The surface that the binder covered on this target, a methylated-DNA--protein-cysteine methyltransferase from Fibrobacter, consisted of one face of a helix and the loops beside it. Arginine and lysine side chains lay there among glutamines, small polar residues and leucines. The binder was a 68-residue miniprotein that presented two helices to this surface.

Target sequence: MNFSDSRFTTIAHRNLWGEWTFVFEKSKLCSLRYTGEGVPSSVQACAYAEPDMVQTLSSTVARAYRKAVQQLNLYLTGKLQEFSLPLKVYGTDFQMKVWEAITQIPYGETRTYQQVAEAVGEPRATRAVGAALRANPLQIILPCHRVVGKGGSLVGYALGLDLKRRLLVIEGAIPQELLLE

Starting binder sequence: SSSSSLDEITPFGLTIRELIFILTQMDSVVFDMLEELEESGDDEENKELREILDQMDKAFDALLDYFQ

Here is the predicted structure of the unmutated complex.
């Protein structure tokens, strides 16, 4: 999905983890991505806002942004297990099936790519499942980090293995000792 | 650890973790109601309700910020 249309508002948020980019369509969150320090300037063109600049947005977007940031920060500190935000998800029929299936994976648990492929009725489509997970527009909220390789192998995460490991440790799905790898 | 502090029982008989969850759910309901009022347009019949919901929104934001 291309979010450069004028109906979308793109906002960058910084915390101790780095930079997170939010995209809103009115009150609905369409995209959440960890963008780190390497975000291209053109991605930030629509509306780049620090928390103190949120007052320059419409009241609708500003309120949605505050709620999203608040829940993200509570999740990242281990205080929130379930997001409660208005979402708008764009994707193909297959992508939507995969993203719905991963939403059913409980906090603190994992599933394999094969298990997700079976859950969506396409047991031979593990590579296509991996592609759908890399296209996930709502990182963390659609919990692609809970999908792991056979034997718990951490592969195929779009943001890199360090972020995936850290998220799984927050949830108690893997022991903290594994963050040092 | 912050995980063990989340299991402390508040004076309300809930753990801090349970309180955060409930506050988040109530905040979400208030947010949805405010969005529906904004979509209905300027309505003087709903002015008092909007003011109450705005106060609730501010209160839940402040309470959740306390736990950050």

Every structure and every effect on binding described here was computed, and none was measured. Each mutant was built on the best design so far, the current lead, and compared with it.

The replacement F67W enlarged an aromatic residue on the binder's second helix, where Phe67 made a backbone hydrogen bond with target Lys79. Here the predicted binding held steady, and the starting design remained the lead. Trp67 kept the bond, and binder Phe21 came to rest against target Glu82. A bond involving the main chain can survive a change of side chain, which may explain the tolerance.

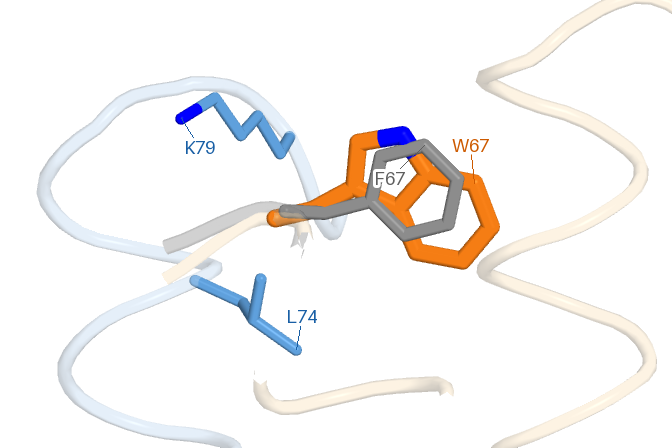
F67W beside target Leu74 and Lys79, with the old side chain in gray, the new one in orange and target residues in blue. These views use one predicted model apiece and draw its polar contacts as dashes; some don't hold up in repeat predictions, and the text doesn't count them.

L6I/F31M/F60M altered three hydrophobic binder residues. Leu6 lay against target Lys79, Phe31 nestled among target Ser27, Arg63, Ala64, Lys67 and Pro86, and Phe60 had no consistent contact with the target. The mutant showed a predicted loss of affinity and could not be placed reliably on the target. Trading the broad ring of Phe31 for a flexible methionine was a plausible cause, but the three replacements were never separated.

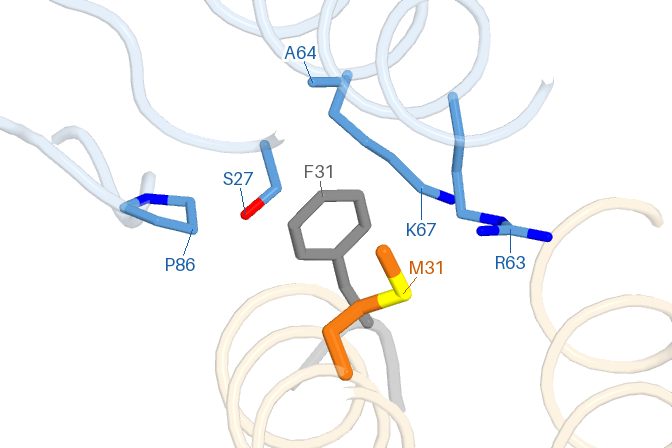
F31M, laid onto the earlier design's pose, with target Ser27, Arg63, Ala64, Lys67 and Pro86.

E38M removed a binder carboxylate that hydrogen-bonded to target Thr60 and formed a salt bridge with target Arg63. Its predicted effect on binding, judged against the current lead, was a large reduction, and no dependable pose emerged. Methionine has a similar reach to glutamate but no charge and little capacity for hydrogen bonding, so these polar interactions were probably important.

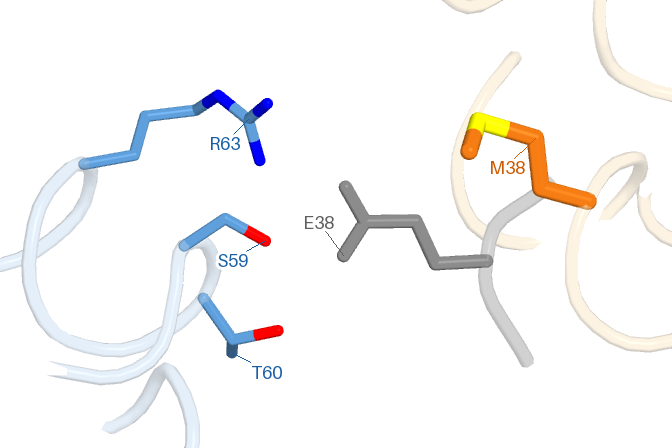
E38M, laid onto the earlier design's pose, with target Ser59, Thr60 and Arg63.

D65G stripped the side chain from binder Asp65, a hydrogen-bonding partner of target Gln70. Here binding was predicted to stay about level, and the replacement was not kept. Gly65 only grazed Gln70. The hydrogen bond appeared dispensable, perhaps because water competes well for such bonds near the rim of an interface.

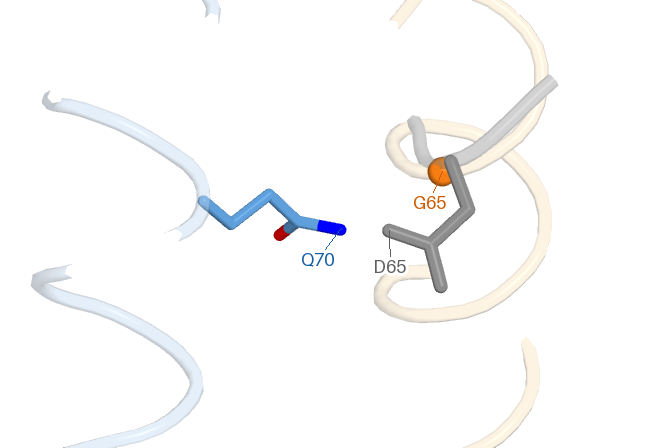
D65G next to target Gln70.

L6A shortened the leucine in the binder's N-terminal loop that leaned on target Lys79. The mutant brought a predicted gain in affinity and became the current lead. Ala6 still touched Lys79, while binder Arg17 now packed against target Gln81 and binder Ile20 against target Leu74. The smaller side chain may have let the first helix settle more closely onto the target.

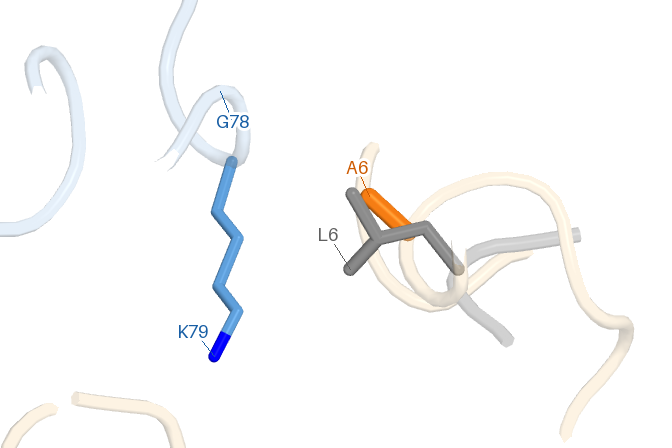
L6A next to target Gly78 and Lys79.

D27E added a methylene group to binder Asp27, which lay against target Lys67 and formed a salt bridge with it. The computed effect on binding was a steep reduction, with no well-defined complex. Since the charge was unchanged, length was the likely difficulty: glutamate may not have fitted where the first helix passed close to the lysine.

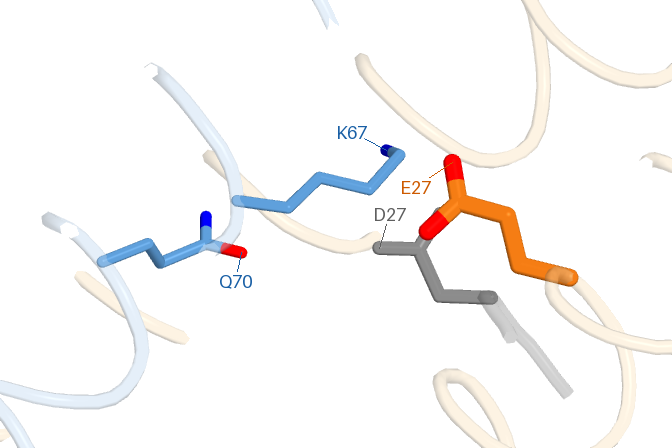
D27E, laid onto the earlier design's pose, with target Lys67 and Gln70.

L64P put proline into the binder's second helix in place of a leucine that rested on target Gln70 and Leu74. Here predicted binding fell sharply, and the binder's position became uncertain. Proline lacks both the reach of leucine and the amide hydrogen that a helix normally needs, so lost packing and a distorted backbone could each have contributed.

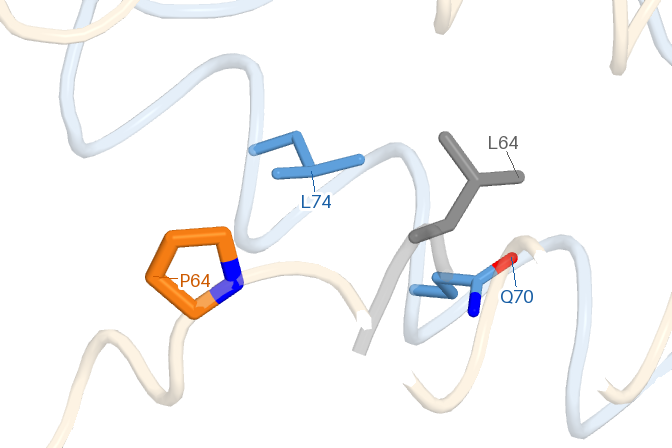
L64P, laid onto the earlier design's pose, with target Gln70 and Leu74.

E35D shortened binder Glu35, which both packed against target Ser27 and hydrogen-bonded to it. The mutant came out on a par with the current lead in predicted affinity and was set aside. Asp35 preserved the hydrogen bond but not the packing, suggesting that the extra length of glutamate added little.

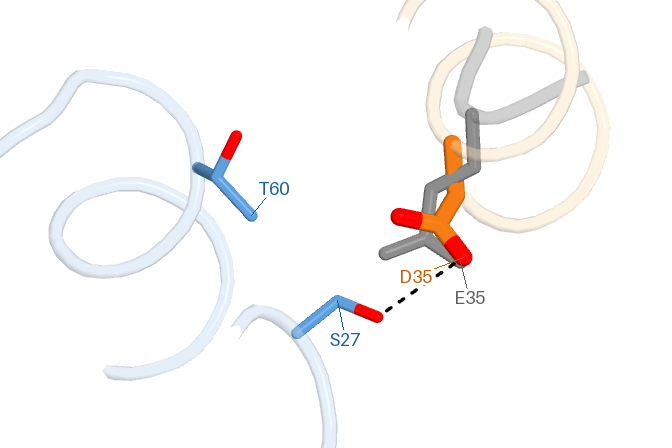
E35D near target Ser27 and Thr60.

T24R introduced a long, positively charged side chain where binder Thr24 fitted against target Gln71 and Leu80. The predicted effect, relative to the current lead, was a large reduction in binding. No trustworthy arrangement of the two proteins was found. Arginine was probably too big for the space, and a charge would be costly to bury beside a leucine.

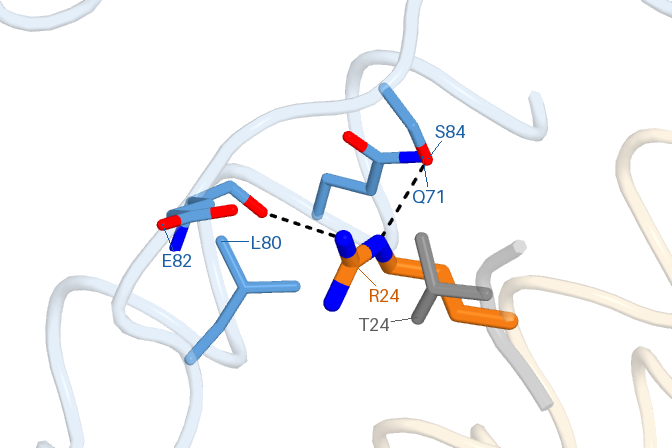
T24R with target Gln71, Leu80, Glu82 and Ser84.

R17K/L34F/F67D changed both binder helices. Arg17 hydrogen-bonded to the backbone of target Gly78 and lay along target Gln81, Leu34 brushed target Arg63, and Phe67 had its backbone bond with target Lys79. Here binding was predicted to drop steeply, and the pose was unresolved. The loss of the guanidinium group, the added bulk at position 34 or the exchange of a ring for a charge might each have been responsible.

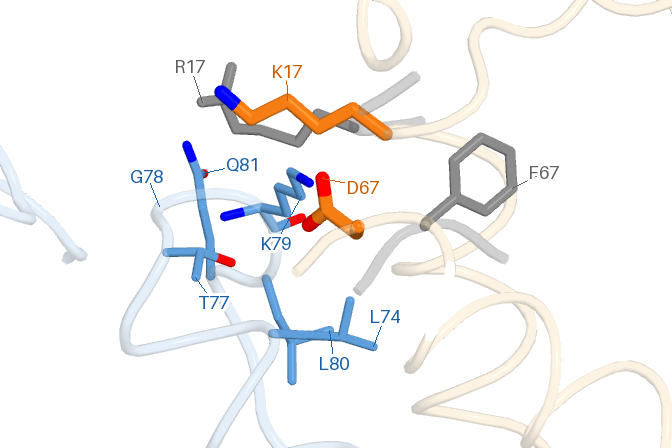
R17K and F67D, laid onto the earlier design's pose, with target Leu74 and Thr77 through Gln81.

D57E lengthened binder Asp57, which formed salt bridges with target Arg63 and Lys67. The mutant roughly matched the current lead in computed affinity and did not displace it. Glu57 maintained the salt bridges and added packing against Lys67. Unlike binder position 27, this site apparently had room for either acid.

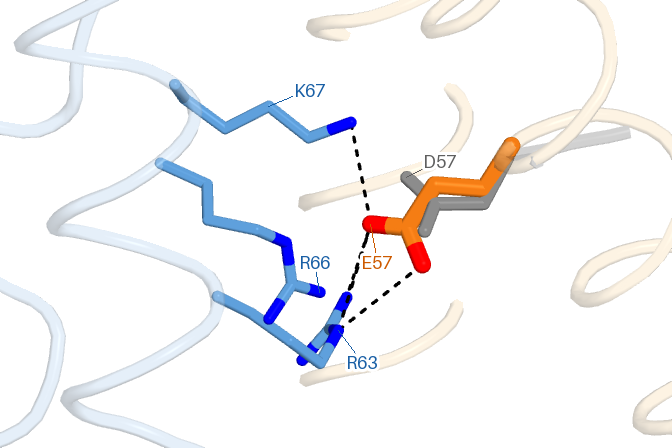
D57E facing target Arg63, Arg66 and Lys67.

D65P returned to binder Asp65 and its hydrogen bond with target Gln70. The predicted effect on binding was a severe reduction, and the mutant had no convincing pose. Glycine had given up the same bond at no evident cost, so the likelier cause was proline's disturbance of the second helix, immediately beside binder Leu64.

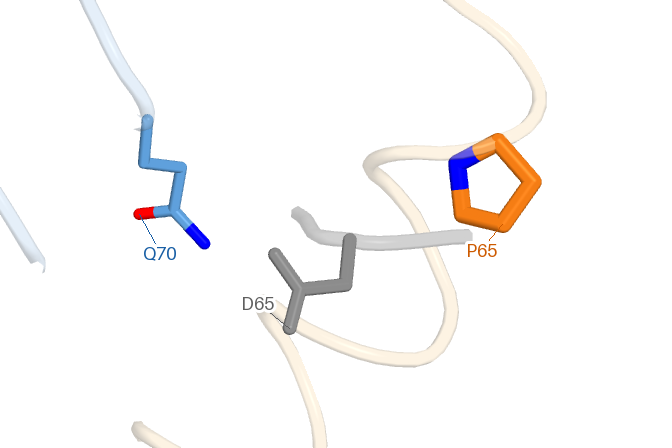
D65P, laid onto the earlier design's pose, with target Gln70.

Q68S trimmed the binder's C-terminal residue, which in the current lead hydrogen-bonded to target Asn73 and packed on target Leu74. Here predicted binding hardly moved, and glutamine was retained. Ser68 made only glancing contact with target Gln70, Leu74 and Lys79. Chain ends are often mobile, and the contacts of this one seemed to count for little.

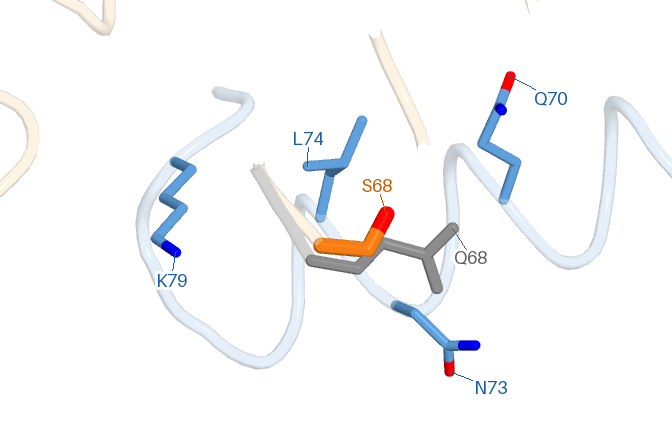
Q68S among target Gln70, Asn73, Leu74 and Lys79.

T24Q placed a neutral amide at the site where binder Thr24 met target Gln71 and Leu80. The mutant suffered a large predicted loss of affinity and could not be positioned with confidence. Because glutamine fared as poorly as arginine, charge alone was an unlikely explanation. The site seemed to reject long side chains with polar tips.

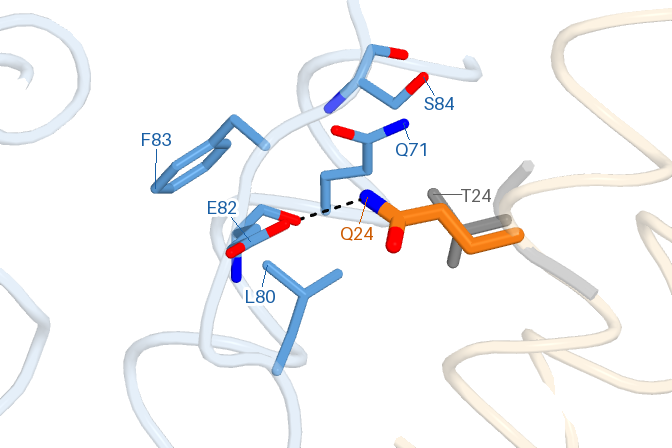
T24Q with target Gln71, Leu80, Glu82, Phe83 and Ser84.

T24V exchanged the hydroxyl of the same threonine, adjoining target Gln71 and Leu80, for a methyl group. Its predicted effect on binding was an improvement, and the mutant became the current lead, carrying L6A with it. Val24 packed on Leu80, although contact with Gln71 was not evident in this model. Valine has nearly the shape of threonine, so it probably fitted the space while offering the leucine a wholly nonpolar partner.

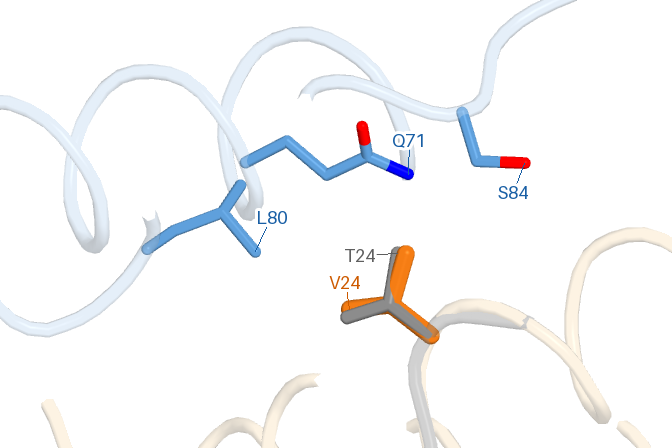
T24V with target Gln71, Leu80 and Ser84.

D27S substituted a small, neutral side chain for binder Asp27, the residue that packed and paired its charge with target Lys67. Here predicted binding rose, and the replacement joined L6A and T24V in the current lead. Binder Ser27 hydrogen-bonded to Lys67, while binder Asp61 ceased to pack against target Arg66. Taken with the glutamate result, this suggested that small size mattered more than charge at this position, perhaps because other binder acids already served the lysine.

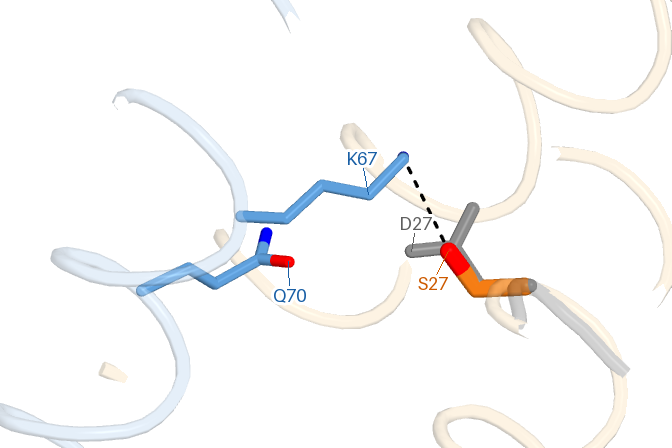
D27S beside target Lys67 and Gln70.

I16V/I20V/E35T shortened three side chains on the binder's first helix. Ile16 had no lasting contact with the target, Ile20 lay on target Leu74 and Lys79, and Glu35 packed against and hydrogen-bonded to target Ser27. The mutant gave a predicted gain in affinity and took over as the current lead. Val16 now met target Lys79, Val20 packed on target Leu80, and Thr35 scarcely reached target Ser27. Binder Arg17 lost its hydrogen bond to the backbone of target Gly78. The helix may have seated itself better against the target loop, but no single replacement could be credited.

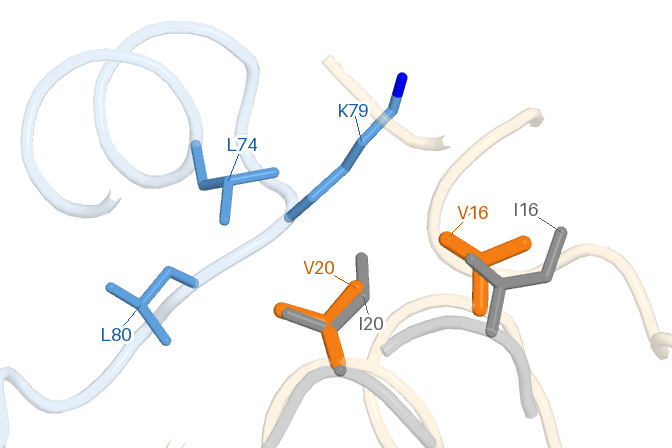
I20V and I16V with target Leu74, Lys79 and Leu80.

This design, carrying L6A/I16V/I20V/T24V/D27S/E35T, was the best overall. It was predicted to bind far better than the starting design, and its interface was modelled with confidence.

Final binder sequence: SSSSSADEITPFGLTVRELVFILVQMSSVVFDMLTELEESGDDEENKELREILDQMDKAFDALLDYFQ

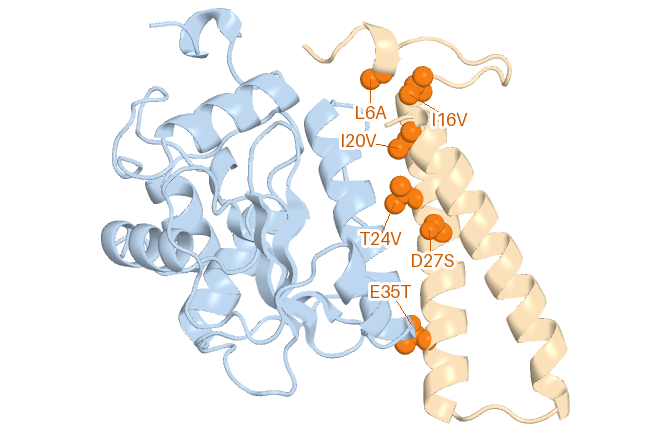
The final complex, with the target in pale blue, the binder in pale orange and the side chains that differ from the start as orange spheres.

Toward the target loop containing Lys79 and Leu80, the predictions favored compact, nonpolar binder residues: alanine at position 6, valine at 24 and, as part of a combined change, valines at 16 and 20. Target Lys67 was best met at binder position 27 by a small hydrogen-bonding side chain. Binder Phe31 lay among target Ser27, Arg63, Ala64, Lys67 and Pro86 in the final model, and binder Leu64 covered target Gln70 and Leu74, although neither side chain's contribution was cleanly isolated.

The target's basic patch of Arg63, Arg66 and Lys67 was matched by binder acids at positions 38, 54, 57 and 61. Of these, Glu38 had the clearest support, reaching target Ser59 and Thr60 as well as Arg63, while position 57 accepted either acid. Binder positions 35, 65 and 68 tolerated smaller side chains, and 67 tolerated a larger ring. The predictions argued against long polar residues at binder position 24, glutamate at 27, loss of the carboxylate at 38, and proline at 64 or 65 in the second helix.